The site on eL31, a large ribosomal subunit protein from TACK group archaea, poses a mixed chemical problem. Its strands and loops expose valines and aromatic rings among acidic and basic side chains, so a binder has to cover the nonpolar surface without burying those charges unpaired. The binder here is a nanobody. All structures and outcomes come from computational prediction, and none from experiment.

Target sequence: MQTEKVAFTLERDYVITLRKAYWLGRSKRAKRAINIIKKFVERHLKTQDIVLDSKVNEFVWARSIEKPPRRIKIHVGLTKEKKAYVYLSQDTR

Starting nanobody: QLQLQESGPGLVKPSETLSLTCTVSGGSIGIYGALWSWIRQPPGKGLEWIGHIDSSGTANYNPSLENRVTISVDTSKNQFSLKLSSVTAADTAVYYCARGLRFSGRPLGVVYRGQGTLVTVSS

In silico complex, binder last:
Amino acid sequence: MQTEKVAFTLERDYVITLRKAYWLGRSKRAKRAINIIKKFVERHLKTQDIVLDSKVNEFVWARSIEKPPRRIKIHVGLTKEKKAYVYLSQDTR
Amino acid sequence: QLQLQESGPGLVKPSETLSLTCTVSGGSIGIYGALWSWIRQPPGKGLEWIGHIDSSGTANYNPSLENRVTISVDTSKNQFSLKLSSVTAADTAVYYCARGLRFSGRPLGVVYRGQGTLVTVSS
């Protein structure tokens, strides 16, 4: 069912390095990784109104301590109101 | 910038299979939350949703067409496709590929469409 239309004025793909978050324990690591992502988007798209899709959070809060992600691929859509929607992108190797 | 381009034969004989490909450029097809969609507009009529497929390969189809339609995605080629079998003159339409988006499981209603391609079903 198509109920509302959100139009993006700009869409960008980014790869963000998360290595610095892994200097911390797991719960602090996830919080720092989220902050890294939000600050990256804030700087590049000049907005503080950032919402992360649930898959981004799931990726960051992954429970594999031996193989934590060192980087994240995201797709970001920015609305006319300067709201940034952040999606997880699939690695298509 | 994101671009969607439909390709395929513009003429299909009755009873045969209509086959179209949508090539996605300027962005990845592998976005979690994307609904890669096919829509058509028969001459003089409104838009009809055919179906969509997500990045995991889960497809949903218009119930009126579901027995004849297959939508697939090829993430390595950044493409998704439509096959509509057993076509008749009623399937003559402009066919569009499009991207819808979900956010945290909820559809946003964001649609980005290609330019469309006319497919005529004729002997």
């Amino acid at each position: 069912m198509q109920t509302e239309k959100v139009a993006f004025t700009l869409e960008r793909d980014y790869v963000i390095t998360l290595r610095k978050a892994y200097w911390l324990g797991r719960s602090k690591r996830a919080k720092r990784a989220i902050n890294i992502i939000k600050k990256f988007v804030e700087r590049h798209l000049k907005t503080q109104d950032i919402v992360l899709d649930s898959k981004v959070n799931e990726f960051v809060w992954a429970r594999s301590i031996e193989k934590p992600p060192r980087r994240i691929k995201i797709h970001v859509g920015l609305t006319k109101e300067k709201k940034a929607y952040v999606y997880l992108s699939q690695d298509t190797r | 910038q994101l671009q969607l381009q439909e390709s395929g034969p513009g003429l299909v004989k009755p009873s045969e299979t209509l086959s179209l490909t949508c090539t996605v450029s300027g962005g990845s097809i592998g976005i979690y939350g994307a609904l890669w969609s096919w829509i058509r507009q028969p001459p003089g009529k409104g838009l009809e949703w055919i179906g969509h497929i997500d990045s995991s390969g889960t497809a949903n189809y218009n119930p009126s067409l579901e027995n004849r339609v297959t939508i697939s995605v090829d993430t390595s080629k950044n493409q998704f496709s439509l096959k509509l079998s057993s076509v008749t003159a009623a399937d003559t339409a402009v066919y569009y590929c499009a991207r819808g988006l979900r956010f945290s499981g909820r559809p946003l209603g964001v649609v980005y469409r290609g330019q469309g391609t006319l497919v005529t079903v004729s002997s």

Numbering runs sequentially along each chain and follows no antibody scheme. At the start, the binder's CDR1 pairs its backbone with target L88 and Q90, while CDR3 covers target V6, F8, V51, Y85 and Y87 and forms a salt bridge to target E11.

## Candidate 1: G27A + I31P

With G27A + I31P in CDR1, the nanobody is predicted to bind worse. Originally, binder G27 only grazes target D13, while I31 rests against target H75 and Y87. The variant has no reliable pose to inspect. Proline could disturb that packing or bend the loop, but its effect cannot be separated from the alanine's. The start remains the running best.

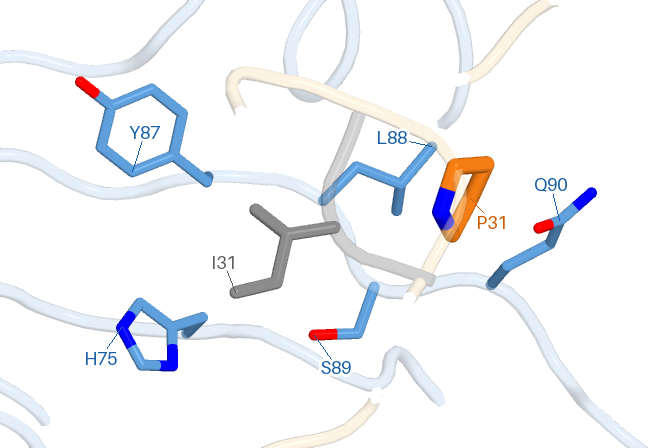
I31P, laid onto the earlier pose, with the old side chain gray, the new one orange, and target H75, Y87, L88, S89 and Q90 blue. Each close-up shows one of several predicted models, with close polar atoms joined by dashes; the text goes by what most predictions agree on, which may be fewer bonds.

## Candidate 2: R99Y

R99Y leaves predicted binding about the same. This CDR3 position trades a salt bridge with target E11 for hydrogen bonds to target E11 and H75. Elsewhere, binder L2 meets target H75, and binder S104 loses its hydrogen bond to target S54. The exchanges appear to balance, and R99 stays.

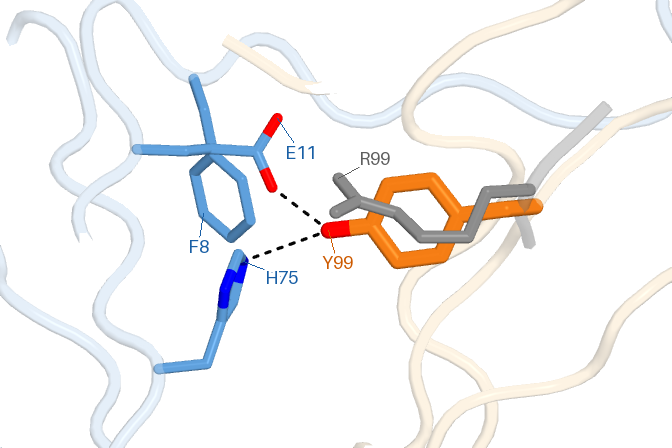
R99Y beside target F8, E11 and H75.

## Candidate 3: L101F + S104Q

L101F + S104Q in CDR3 is expected to enhance affinity. Binder F101 keeps the leucine's contacts with target F8 and Y87 and also reaches H75. Binder Q104 gives up the serine's hydrogen bonds to target D53 and S54, and binder F103 leaves target Y87. A larger ring among aromatic neighbours plausibly outweighs these losses, though neither substitution is tested alone. Both enter the running best.

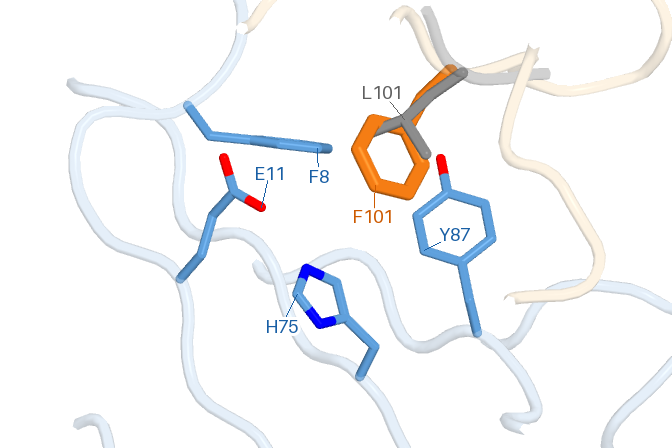
L101F with target F8, E11, H75 and Y87.

## Candidate 4: Y32E + R99S + G109Q + V111L

Y32E + R99S + G109Q + V111L produces a large predicted loss. In the running best, binder Y32 lies against target K55, L88 and Q90, R99 pairs with target E11, G109 brushes target K5, and V111 contacts target F8. The variant cannot be placed with confidence. Removing a ring and a salt bridge together may be too costly, but no single substitution can be blamed, and none is kept.

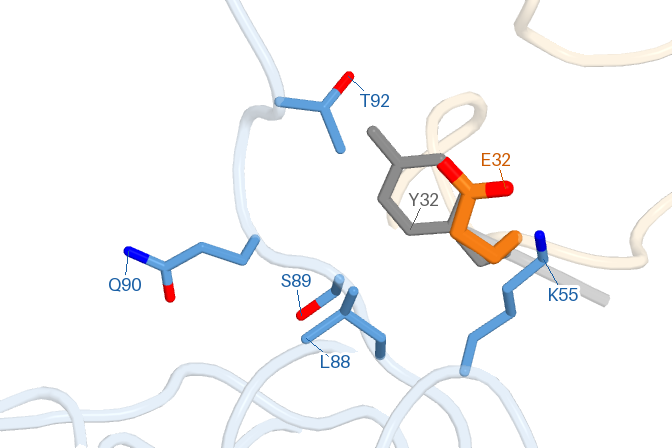
Y32E near target K55, L88, S89, Q90 and T92.

## Candidate 5: I31D + V110H

By the model, I31D + V110H is far less likely to bind. In the running best, binder I31 packs against target H75 and Y87, whereas V110 hardly reaches target T3. No dependable pose emerges for the variant. Putting a carboxylate where a hydrocarbon meets rings is a plausible cause, although the histidine may contribute. The pair is dropped.

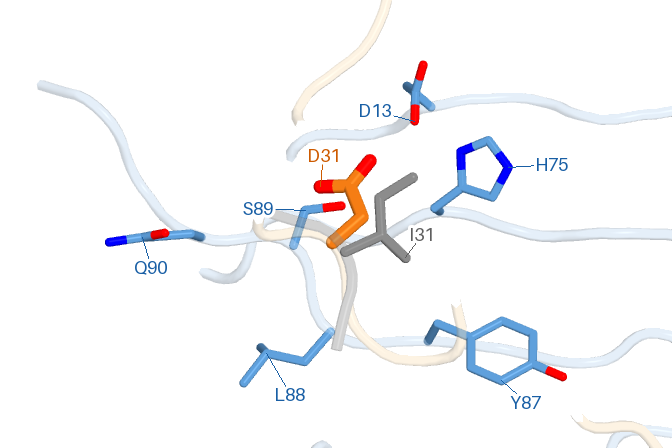
I31D, laid onto the earlier pose, among target residues including D13, H75 and Y87.

## Candidate 6: Y32L

The predicted effect of Y32L is negative. Leucine at this CDR1 position still touches target K55, L88 and Q90 and keeps the backbone hydrogen bond to L88, so the contacts alone do not explain the result. Tyrosine's flat ring and hydroxyl may better suit these partly polar surroundings. Y32 is retained.

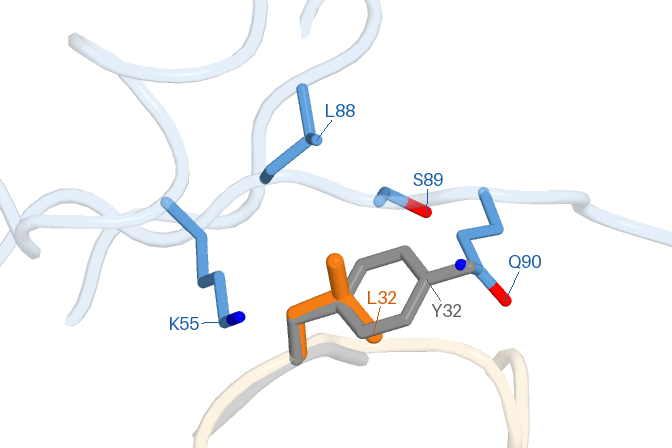
Y32L beside target K55, L88, S89 and Q90.

## Candidate 7: G100S

G100S makes no appreciable difference to predicted binding. Neither glycine nor serine at this CDR3 position holds a steady contact with the target, and the running best is unchanged.

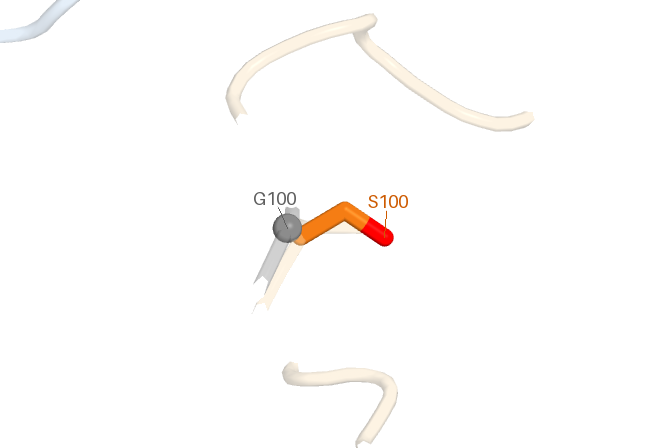
G100S, with no target residue near enough to be drawn.

## Candidate 8: S55V

S55V brings a predicted gain. This CDR2 position has no consistent target contact before or after, although binder V110 now settles against target V6. The effect may be indirect, perhaps through loop shape, but the contacts do not establish a cause. V55 is carried forward.

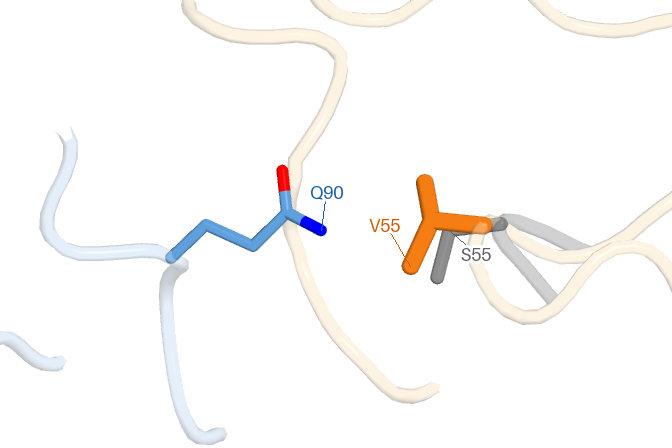
S55V with target Q90.

## Candidate 9: S56D + F103L + L108R + G109T

The candidate carrying S56D + F103L + L108R + G109T is predicted to bind better. In CDR2, D56 forms a salt bridge with target K55, where serine has no lasting partner. In CDR3, L103 keeps target Y85 but leaves target V51, L52 and D53 for V6. Binder R108 loses the leucine's packing on target V6 and Y85, and its backbone hydrogen bond moves from target V6 to E4. Binder T109 packs against target V6, which glycine only skims, while binder V110 gives up that contact.

Two of the phenylalanine's former partners find replacements: target D53 forms a salt bridge with binder R102, and target V51 meets binder Q104. The benefit may come from pairing more charges while keeping the nonpolar surface covered. All four substitutions join the running best, their separate contributions unknown.

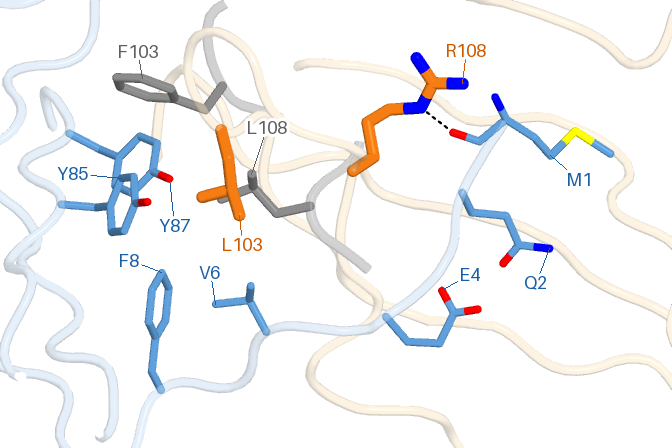
F103L + L108R among target residues including E4, V6, F8, Y85 and Y87.

## Candidate 10: Q104P

The predicted effect of Q104P is neutral. Proline preserves the glutamine's contact with target V51 and adds target Y85. The loop apparently tolerates a rigid residue here without profiting from the extra contact, so Q104 stays.

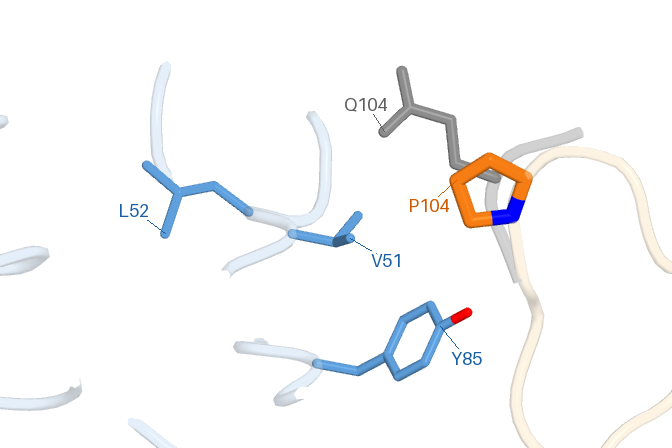
Q104P beside target V51, L52 and Y85.

## Candidate 11: Q104P + P107R

Q104P + P107R is about as likely to bind as the running best, by the model. Binder P104 again touches target V51 and Y85. Binder R107 lies along target E4 and forms a salt bridge, where proline only grazes target T3. The charge pair may be too exposed to water to add much. Neither substitution is adopted here.

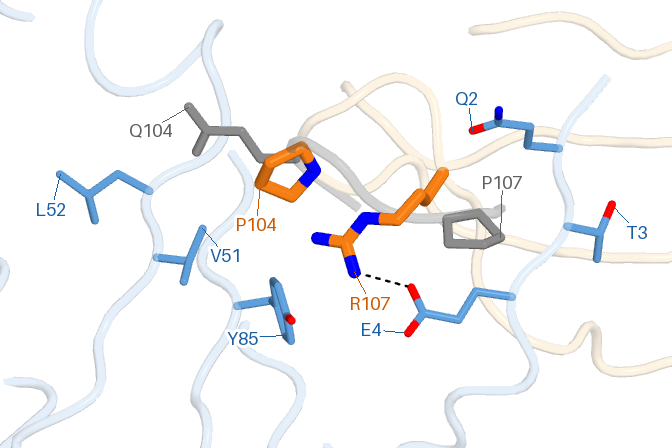
Q104P + P107R with target Q2, T3, E4, V51, L52 and Y85.

## Candidate 12: D56S + F101L + Q104S + T109S

D56S + F101L + Q104S + T109S is expected to reduce affinity. Binder S56 lacks the salt bridge to target K55, and L101 holds target Y87 but loses F8 and H75. The serines at binder positions 104 and 109 make only glancing contacts in place of packing on target V51 and V6. Binder V110 picks up target V6 and F8, apparently too little to compensate. The loss cannot be assigned to one position, and the running best stands.

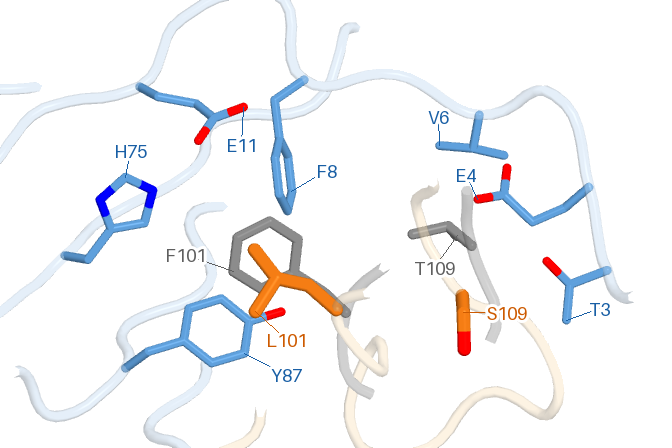
F101L + T109S among target residues including V6, F8, H75 and Y87.

## Candidate 13: P107R

On its own, P107R leaves expected affinity essentially unchanged. The arginine again replaces a faint touch on target T3 with packing and a salt bridge at target E4, suggesting that this pairing is worth little. The running best keeps its proline.

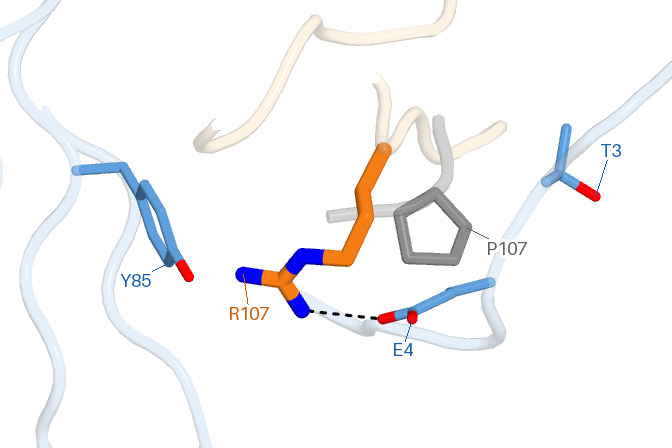
P107R near target T3, E4 and Y85.

## Candidate 14: Q104P + V111D

Q104P + V111D yields neither a predicted gain nor a loss. Binder P104 adds target Y85 as before, while D111 brings a negative charge close to target E11, which valine scarcely touches. Since Q104P alone is neutral, the repulsion seems mild, perhaps screened by solvent. The pair is set aside.

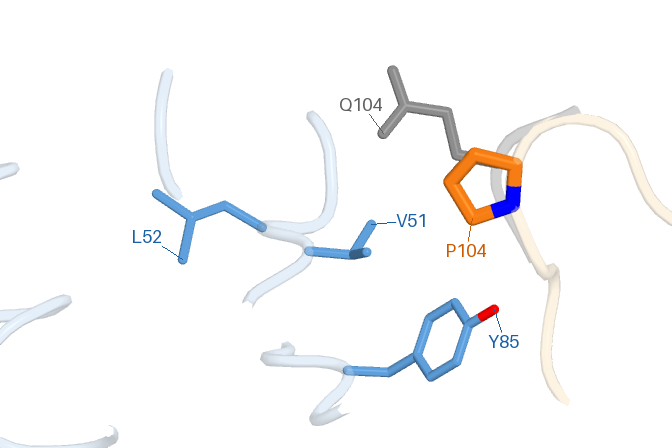
Q104P with target V51, L52 and Y85.

## Candidate 15: G33E + R102Y

With G33E + R102Y, the nanobody is predicted to bind far worse. In the running best, binder G33 lightly touches target Y87, and R102 provides a salt bridge to target D53 and a backbone hydrogen bond to target Y87. The variant finds no convincing pose. Losing the charge pair, crowding a glycine position with glutamate, or both could be responsible. Neither substitution is kept.

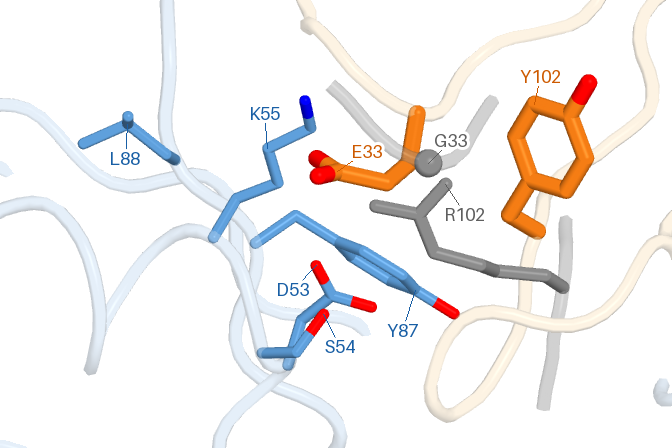
G33E + R102Y with target D53, S54, K55, Y87 and L88.

## Candidate 16: G100S + P107R

Together, G100S + P107R have a positive predicted effect. Binder S100, like the glycine, has no lasting partner on the target. Binder R107 only brushes target Q2, E4, V6 and Y85, without the salt bridge seen earlier, while binder T109 gains packing on target F8. Each substitution is neutral alone, though the result for G100S comes from an earlier design. They may jointly adjust the shape of CDR3, and both are carried forward.

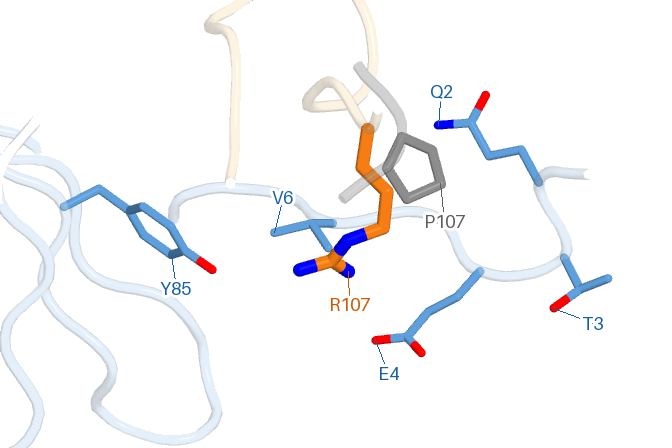
P107R with target Q2, T3, E4, V6 and Y85.

## What the target wants

Candidate 16 is the overall best and is predicted to bind far better than the start, with a confidently modelled interface. It carries S55V + S56D + G100S + L101F + F103L + S104Q + P107R + L108R + G109T.

Final nanobody: QLQLQESGPGLVKPSETLSLTCTVSGGSIGIYGALWSWIRQPPGKGLEWIGHIDVDGTANYNPSLENRVTISVDTSKNQFSLKLSSVTAADTAVYYCARSFRLQGRRRTVVYRGQGTLVTVSS

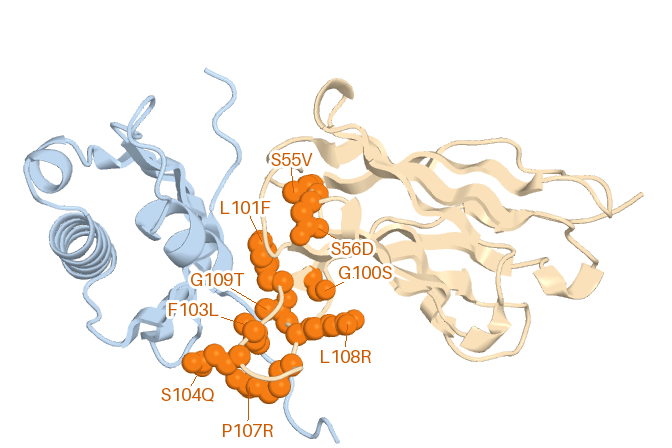
The whole final complex, with the target pale blue, the binder pale orange, and side chains that differ from the start as orange spheres.

The predictions favor broad nonpolar coverage of the target's rings and valines. In CDR1, that means a hydrophobic I31 against target H75 and Y87, and tyrosine over leucine at position 32, with the loop's backbone hydrogen-bonded to target L88 and Q90. In CDR3, an aromatic F101 spans target F8, H75 and Y87, while the medium-sized, branched L103, T109 and V110 cover the area around target V6 and F8.

The favored design also matches charges: binder D56 with target K55, R102 with target D53, and R99 with target E11, although a hydrogen-bonding tyrosine does about as well at 99. Binder position 104 accepts glutamine or proline against target V51. Binder V55 and the S100 and R107 pair are favored despite little direct contact, whereas a salt bridge to target E4 brings no predicted benefit by itself.

The predictions argue against replacing binder Y32 with leucine and, with less certainty because these substitutions come in groups, against proline or aspartate at 31, glutamate at 32 or 33, removing R102, and shrinking F101 or T109.